The target was terminase, with the sequence: MAGFLEYPEFDWERPLVVQKKYVKSRDDLRIKLIRILQERKKYEEPFKDLVEQYISLWETSQLLRQDIKLNGIRIDGKKNDSVSLQVNVNKQMMVMLEKLGIEAKELKSEDGEDI

The starting nanobody, numbered sequentially along its chain, was: QWQLVESGGGLVQAGGSLRLSCTASGFTSIINFLGWYRQTAGNEREWVALIAPVGVASYADSVKGRFTISRDNAKNTVYLQMNSLKPEDTAVYYCTARAFNLRRGSIERYWGQGTPVTVSS

Predicted structure:
């Protein structure tokens, strides 16, 4: 396995929502989505609601990553059911970006970081 | 103290439908995921479905297209609509929850007592 995978550096043994880095990552993502829509003069309903749906999906994806990190991809020799849900959440996130008209590359920070 | 209480099980003929429900109460933290497992005699519990608070769900291949999981976040209740039931769906169905345990720094799995479902041919 490639050992270079970049993860957001959260404390996986604590609730995510109490961590400053997590909250900042979520809020920065929301702000970036809003700015893109504002530049396109589209930050109005239904797109406002779609932004919040994307953020909720992003938060769910992080909870699934936390579960998999703490419990592994297999539990008692069987596939961790969170792995299957993660796939579906990630697919829905991409569908949401398509509905917003935003490509994933547009969400990169000035440092080239994704998320 | 936390509880997961299932209901809706019973006897049904092949091709029929049942709706299971499970209500979670007494949890001190937010329930991340709700789901269903099932167990036949002599076998380990088998995953059936899992649903996130945002409503995105995942299903075992054996039930895709026949079973639908949904949740009512206000009532902390999860439902499993089971259509086109087959004799091989006969099992004890267990509600499951995954919630963060603040003291242990972990996501733990919780189980209900189970509700039996029998599908006769």
């Amino acid at each position: 396995m490639a050992g270079f995978l970049e993860y957001p550096e959260f404390d996986w043994e604590r609730p995510l929502v109490v961590q400053k880095k997590y909250v900042k990552s979520r809020d920065d993502l929301r702000i970036k989505l809003i700015r893109i829509l504002q530049e396109r003069k589209k930050y109005e309903e239904p797109f406002k609601d779609l932004v919040e749906q994307y953020i909720s999906l992003w938060e769910t994806s992080q909870l699934l990553r936390q579960d998999i990190k703490l419990n592994g991809i297999r539990i008692d020799g069987k596939k961790n059911d969170s792995v299957s849900l993660q796939v579906n959440v990630n697919k829905q996130m991409m569908v949401m970006l398509e509905k917003l008209g935003i490509e994933a590359k547009e969400l990169k920070s000035e440092d080239g970081e994704d998320i | 103290q936390w509880q997961l209480v299932e209901s809706g099980g019973g006897l049904v003929q092949a091709g029929g439908s049942l709706r299971l429900s499970c209500t979670a109460s007494g949890f001190t933290s937010i329930i991340n995921f709700l789901g269903w497992y099932r167990q036949t005699a002599g076998n380990e519990r088998e995953w059936v479905a899992l649903i996130a608070p945002v409503g995105v769900a995942s299903y075992a291949d054996s039930v895709k297209g026949r079973f639908t999981i949904s949740r009512d976040n206000a009532k902390n209740t999860v439902y499993l609509q089971m259509n086109s039931l087959k004799p091989e769906d006969t099992a004890v169905y267990y509600c499951t929850a995954r919630a963060f345990n603040l003291r242990r720094g972990s996501i733990e799995r919780y189980w209900g007592q189970g509700t039996p479902v029998t599908v006769s041919s």

All structures and binding outcomes below were predicted by computation, and none was measured.

Trial 1 applied A52K+V56L+L102F to the starting nanobody, the initial working design. A52 had grazed target T60 and L85, V56 had rested on target N88 and V89, and L102 on target P15. The edits left a far weaker predicted binder. It could not be placed reliably, perhaps because a long, charged lysine did not fit where alanine had sat.

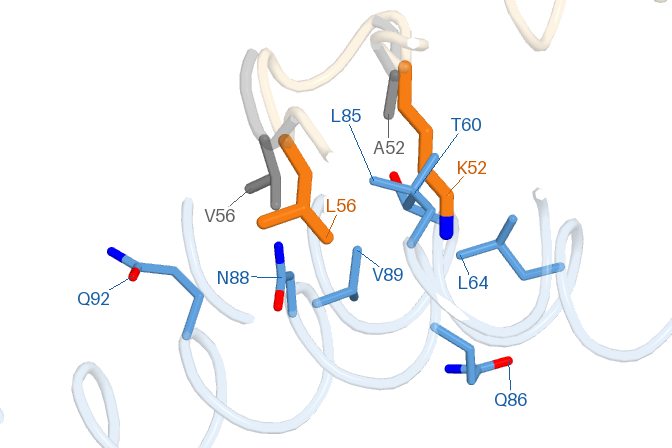
V56L and A52K overlaid on the earlier pose near target T60, L85, N88 and V89, with old side chains gray, new ones orange and target residues blue. The close-ups each come from a single predicted structure, whose polar contacts are dashed; some don't hold up in repeat predictions, and the text doesn't count them.

Trial 2 made N32W+V54D+S106I, at positions that had touched target L63, S56 and T60, and (lightly) L70. The modelled complex appeared far less stable than the working design's. Its geometry was unresolved, though tryptophan's bulk or the cost of burying aspartate could have contributed.

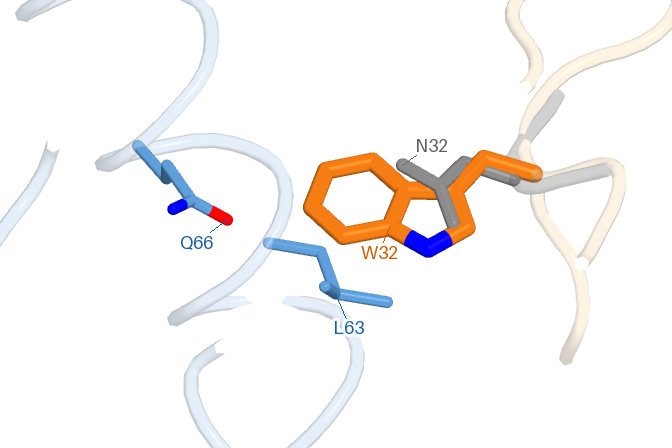
N32W overlaid on the earlier pose near target L63 and Q66.

Trial 3 introduced N32Y+S58N+L102G, replacing residues that lay against target L63, S84 and L85, and P15. Predicted association was disfavored relative to the working design. No dependable placement emerged; glycine may have given up the proline contact and loosened the binder's CDR3 loop.

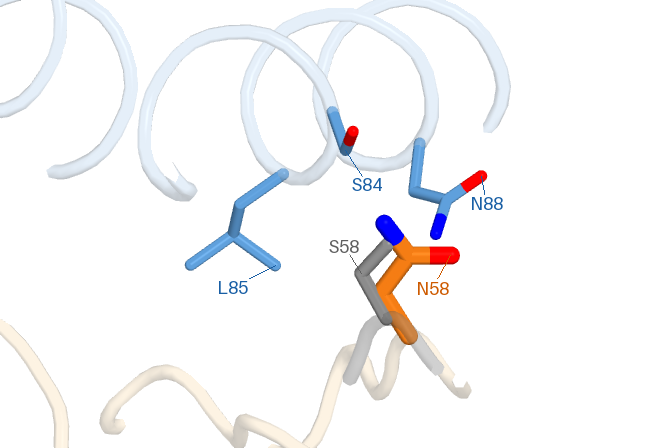
S58N beside target S84, L85 and N88.

Trial 4, V54I+S58N+L102G, repeated two of those edits and enlarged the valine that met target S56 and T60. With these edits, the nanobody was expected to bind worse. Its position was again uncertain, casting suspicion on the shared S58N+L102G without separating the two.

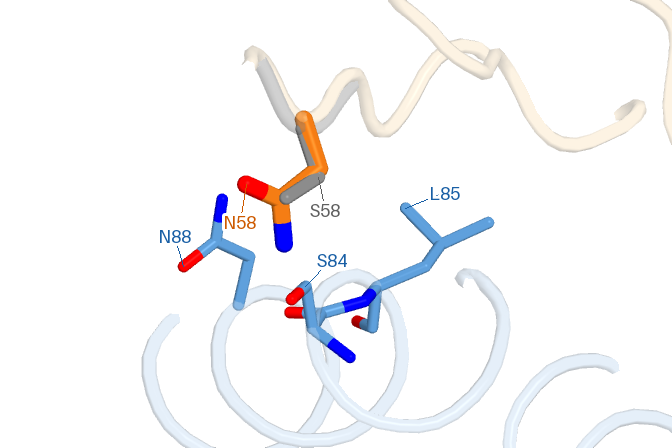
S58N overlaid on the earlier pose near target S84, L85 and N88.

Trial 5 made F33Y+F100Y+R109H. F33 had nestled among target L63, L64 and L85, F100 had covered target E13, R14, P15 and Q66, and R109 had formed a salt bridge with target D81. This left a much weaker binder in the prediction, with no clear docking arrangement. Burying new hydroxyls and replacing a positive charge were both plausible costs.

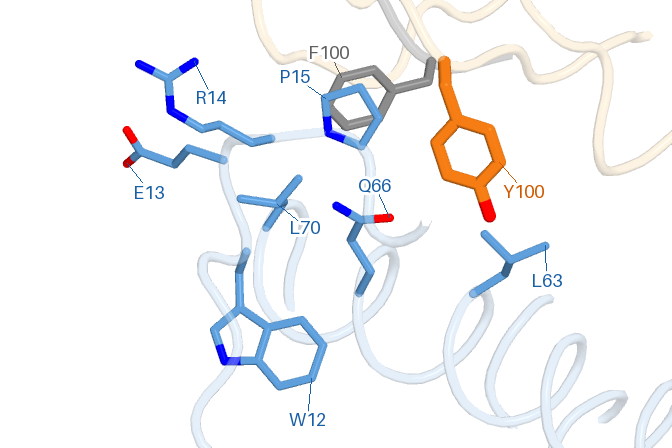
F100Y overlaid on the earlier pose near target E13, R14, P15 and Q66.

Trial 6, A57N+F100I, changed the same F100 along with A57, whose backbone hydrogen-bonded to target N88. The computed complex appeared far less stable. New contacts could not be assigned, but branched isoleucine may have been a poor substitute for a flat ring against proline.

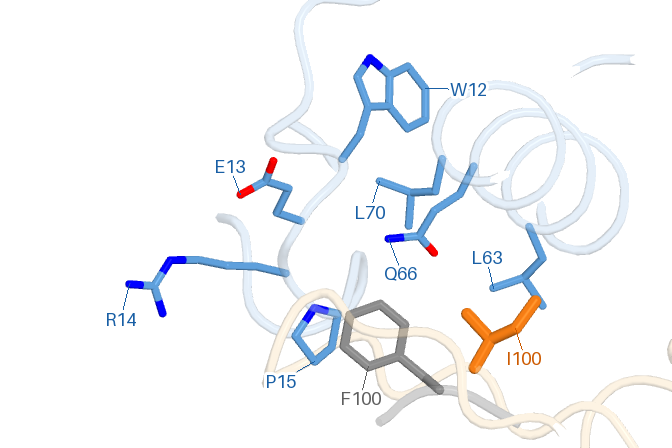
F100I overlaid on the earlier pose near target E13, R14, P15 and Q66.

Trial 7 introduced V54A+S58H+R98F. V54 had touched target S56 and T60, S58 had touched target S84 and L85, and R98 had bridged target D67 and D81. Predicted association was strongly disfavored. The binder found no reliable placement, plausibly because phenylalanine could not compensate the two acidic side chains.

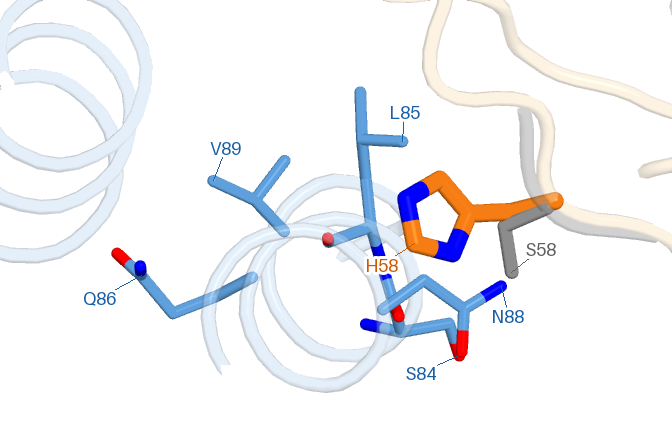
S58H overlaid on the earlier pose near target S84, L85 and N88.

Trial 8 made N32I+R98K, where N32 had leaned on target L63 and R98 had paired with target D67 and D81. With these edits, the nanobody was predicted to bind far better, and it became the working design. I32 reached both target L63 and L64. K98 kept both salt bridges, lay against target D67 and added hydrogen bonds to target N80 and S82. Nearby, binder F33 traded target L63 for D81, while binder W47 and L50 lost contact with target D81 and L85, respectively. Isoleucine probably suited the leucine patch better than a polar amide, and lysine's compact charged tip may have fitted the polar site better than arginine's broad one. Neither edit was tested alone.

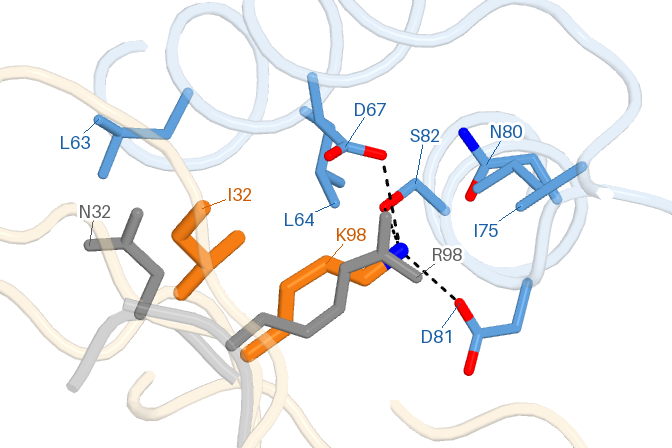
R98K and N32I beside target L63, L64, D67, N80, D81 and S82.

Trial 9 added I30R+R104T+E108N. I30 had touched target V17, whereas R104 and E108 had no persistent target contact. The edits left a predicted binder of about equal strength and were not kept. R30 formed a salt bridge with target E59 and lay along target L63, a gain perhaps offset by losing the valine contact or by the accompanying edits.

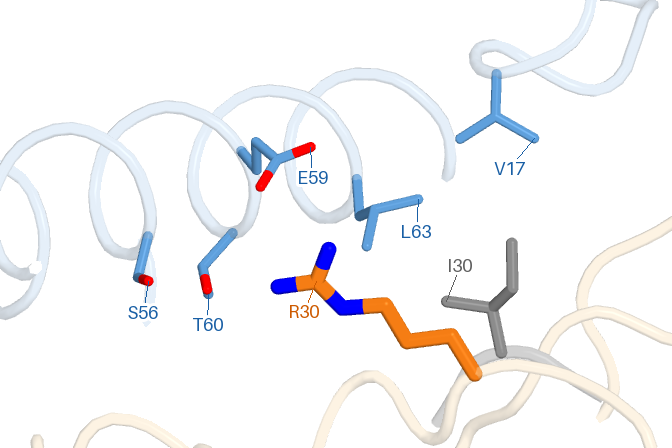
I30R beside target V17, E59 and L63.

Trial 10 made F33L+S58Y+F100V. F33 had contacted target L64, D81 and L85, S58 had skimmed target S84, L85 and N88, and F100 had met target P15 and Q66. The modelled complex appeared far less stable than the working design's. Its arrangement was uncertain; shrinking both rings may have left gaps, and tyrosine may have crowded the target helix.

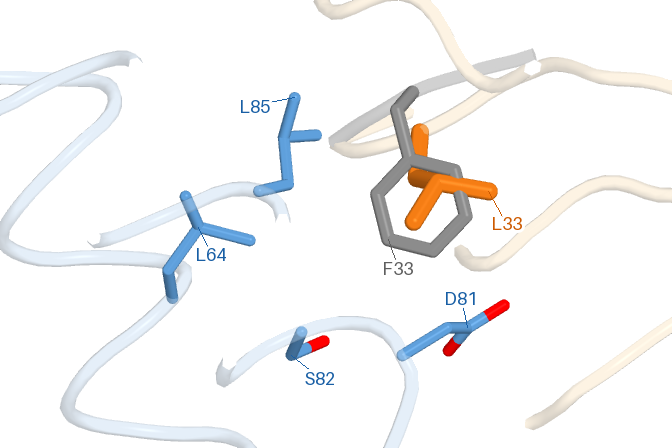
F33L beside target L64, D81, S82 and L85.

Trial 11, V56D+K98T, replaced the valine against target N88, V89 and Q92 and the lysine bridging target D67 and D81. Computed association was heavily disfavored, and no trustworthy structure resulted. Short, neutral threonine could not supply those salt bridges, and aspartate probably suited valine's packing site poorly.

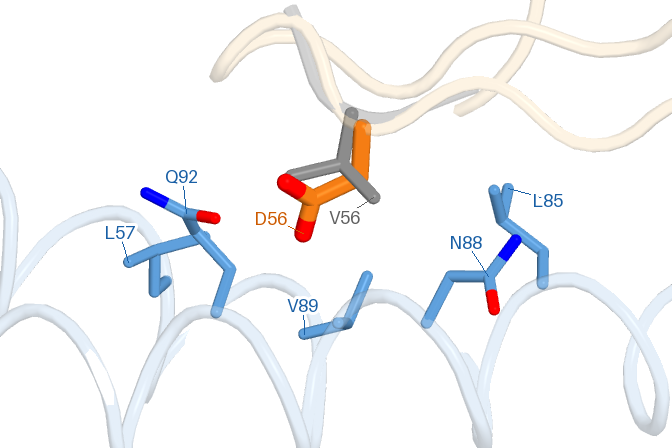
V56D overlaid on the earlier pose near target N88, V89 and Q92.

Trial 12 introduced F33R+L102F+I107V. F33 had sat against target L64, D81 and L85, L102 against target P15, and I107 against target Q66 and D67. So edited, the nanobody was expected to bind far worse. Its contacts were unresolved, but a charge among leucines may have been costly despite the nearby aspartate.

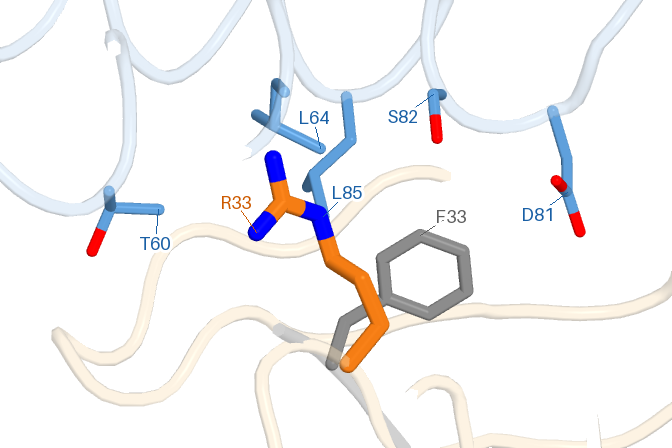
F33R overlaid on the earlier pose near target L64, D81 and L85.

Trial 13, I30T+I107L, changed one isoleucine touching target V17 and another touching target Q66 and D67. The pair left a weaker predicted binder. T30 only brushed target L63, L107 retained its predecessor's partners, and binder K98 lost its hydrogen bond to target S82. Reduced packing at position 30 or that lost bond could have explained the decline.

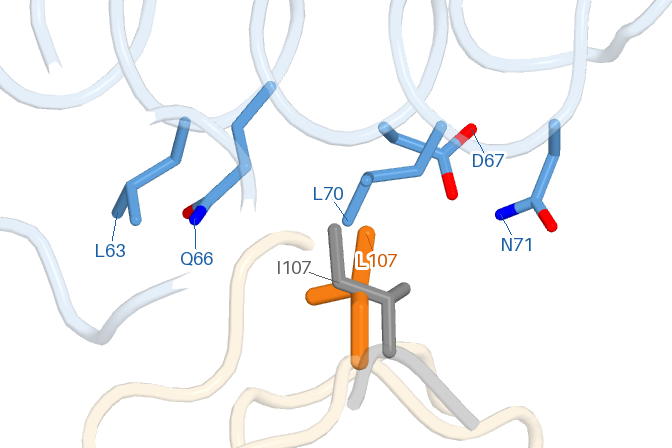
I107L beside target Q66, D67, L70 and N71.

Trial 14 made V56L+S58Y+R109Q. V56 and S58 had faced the target helix spanning S84 to Q92, and R109 had paired with target D81. The computed complex appeared much less stable and had no well-defined geometry. As in trial 5, removing R109 may have mattered, as may the added bulk against the helix.

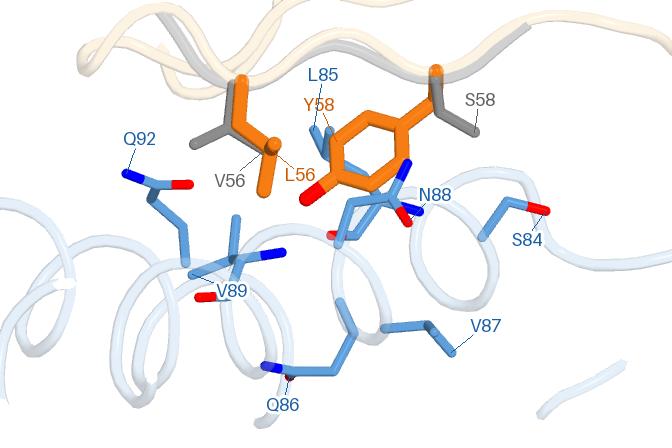
V56L and S58Y overlaid on the earlier pose near target S84, L85, N88 and V89.

Trial 15, I32Y+K98R, replaced the isoleucine on target L63 and L64 and the lysine engaging target D67, N80, D81 and S82. Predicted association was disfavored relative to the working design. Y32 kept target L63 and hydrogen-bonded to Q66 but lost L64, and R98 retained only the salt bridge to target D67. Binder F100 exchanged target Q66 for R14, binder V54 gained target T60, and binder R45 made a backbone hydrogen bond to target K78. These gains apparently fell short of replacing the contacts of I32 and K98.

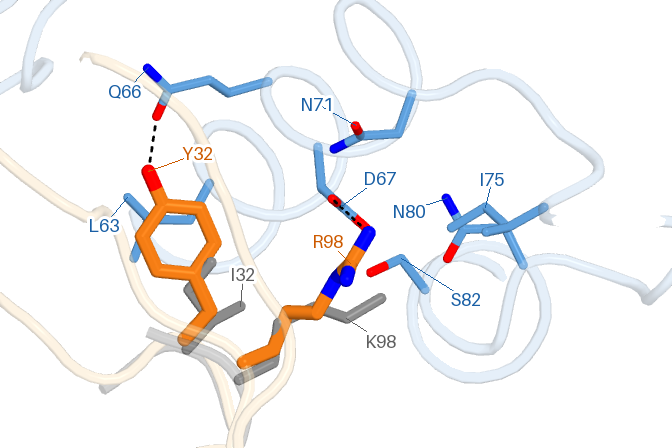
K98R and I32Y beside target L63, Q66, D67, N80 and S82.

Trial 16 introduced I30R+A99S+N101S. I30 had rested on target V17, while A99 and N101 had no lasting target contact. With these edits, the nanobody was predicted to bind better, and all three entered the working design. R30 again paired with target E59 and lay along L63, neither serine steadily touched the target, and binder F100 gained target R14. Because R30 had made the same contacts in trial 9 without a net gain, those contacts alone did not explain the result. The serines may have helped indirectly by adjusting CDR3.

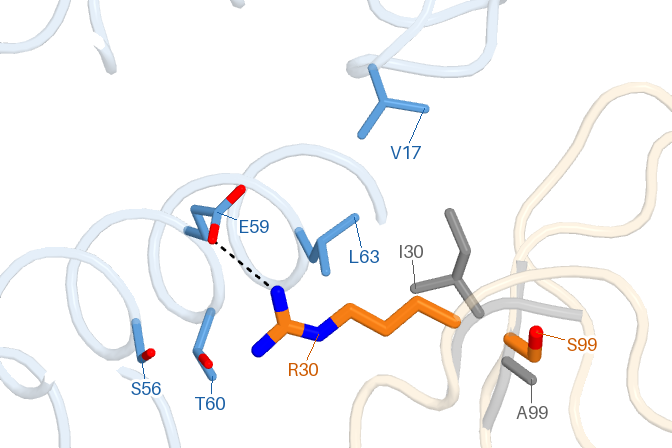
I30R and A99S with target V17, E59 and L63.

Trial 17 made S58H+S106Q, where S58 had touched target L85 and S106 had grazed target L70 and N71. The edits left a far weaker predicted binder that could not be positioned reliably. Every variant enlarging S58 had fared worse, suggesting limited room there, although each carried other edits.

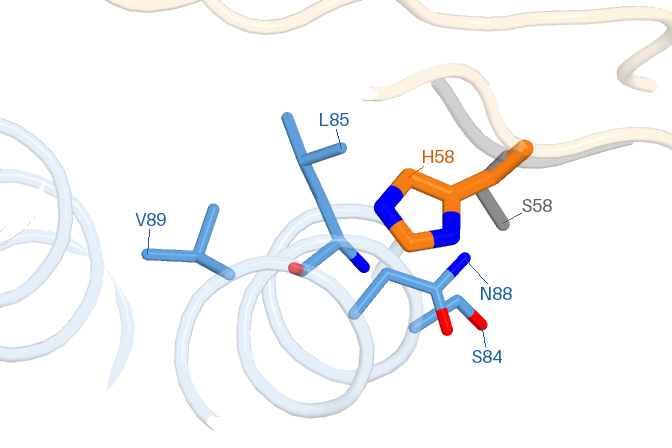
S58H overlaid on the earlier pose near target S84, L85, N88 and V89.

Trial 18, L50H+A57L, changed the leucine against target D81 and the alanine whose backbone bonded to target N88. The modelled complex appeared far less stable than the working design's. No credible arrangement emerged; histidine may have disturbed the bonds around target D81, or leucine may have displaced the binder's CDR2 backbone.

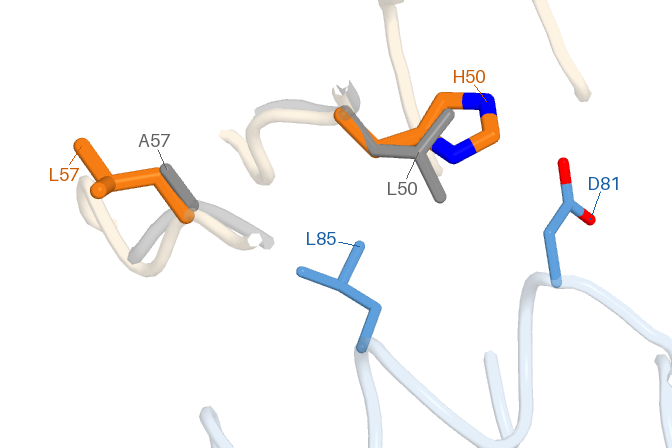
L50H and A57L overlaid on the earlier pose near target D81 and L85.

Trial 19, L50N+K98W, replaced two residues contacting target D81, the lysine also engaging target D67, N80 and S82. Predicted association was strongly disfavored, and the binding geometry remained undetermined. A bulky, neutral tryptophan was probably ill suited to this acidic site.

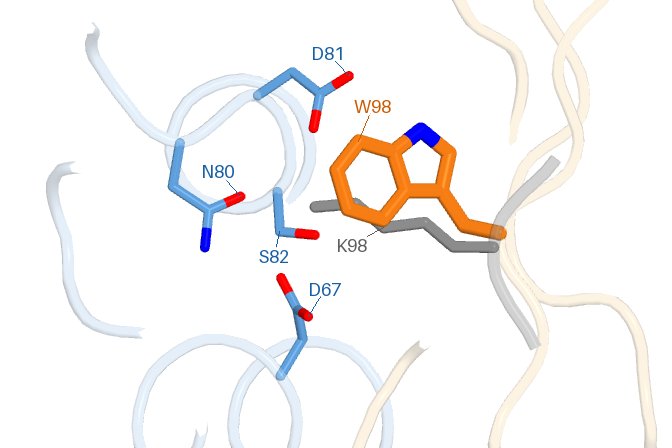
K98W overlaid on the earlier pose near target D67, N80, D81 and S82.

The best design overall came from trial 16, carried I30R+N32I+R98K+A99S+N101S, and was predicted to bind far better than the start, with a confidently modelled interface: QWQLVESGGGLVQAGGSLRLSCTASGFTSRIIFLGWYRQTAGNEREWVALIAPVGVASYADSVKGRFTISRDNAKNTVYLQMNSLKPEDTAVYYCTAKSFSLRRGSIERYWGQGTPVTVSS

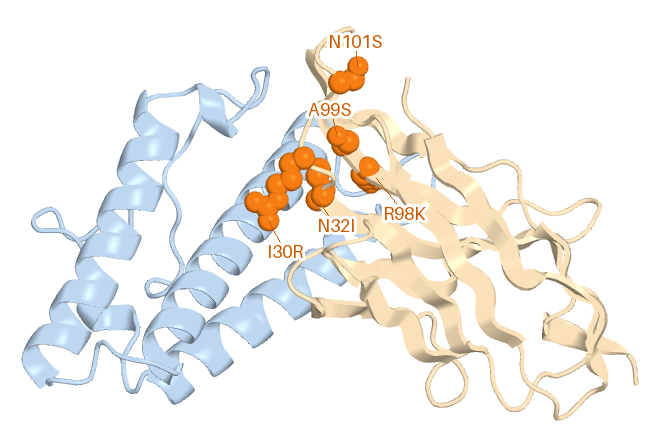
The whole final complex, with the target pale blue, the binder pale orange and side chains differing from the start as orange spheres.

The predictions favored a binder that paired the target's acidic residues with positive charges and covered its leucines with nonpolar side chains. Binder K98 engaged target D67, N80, D81 and S82, with binder Y37, L50 and R109 also meeting target D81. Binder I32 and F33 covered target L63, L64 and L85. Around this core, the favored design kept a phenyl ring at 100 and leucine at 102 against target P15, isoleucine at 107 against target Q66 and D67, and compact residues at 54 and 56 to 58, with a backbone bond from binder A57 to target N88. Further salt bridges joined binder R30 to target E59 and binder E44 to target K78.

The predictions disfavored variants that removed positive charge at binder 98 or 109, replaced phenylalanine at 33 or 100, enlarged 58, or put charges at 52, 54 or 56. Because edits always came in combination, each of these preferences remained an inference.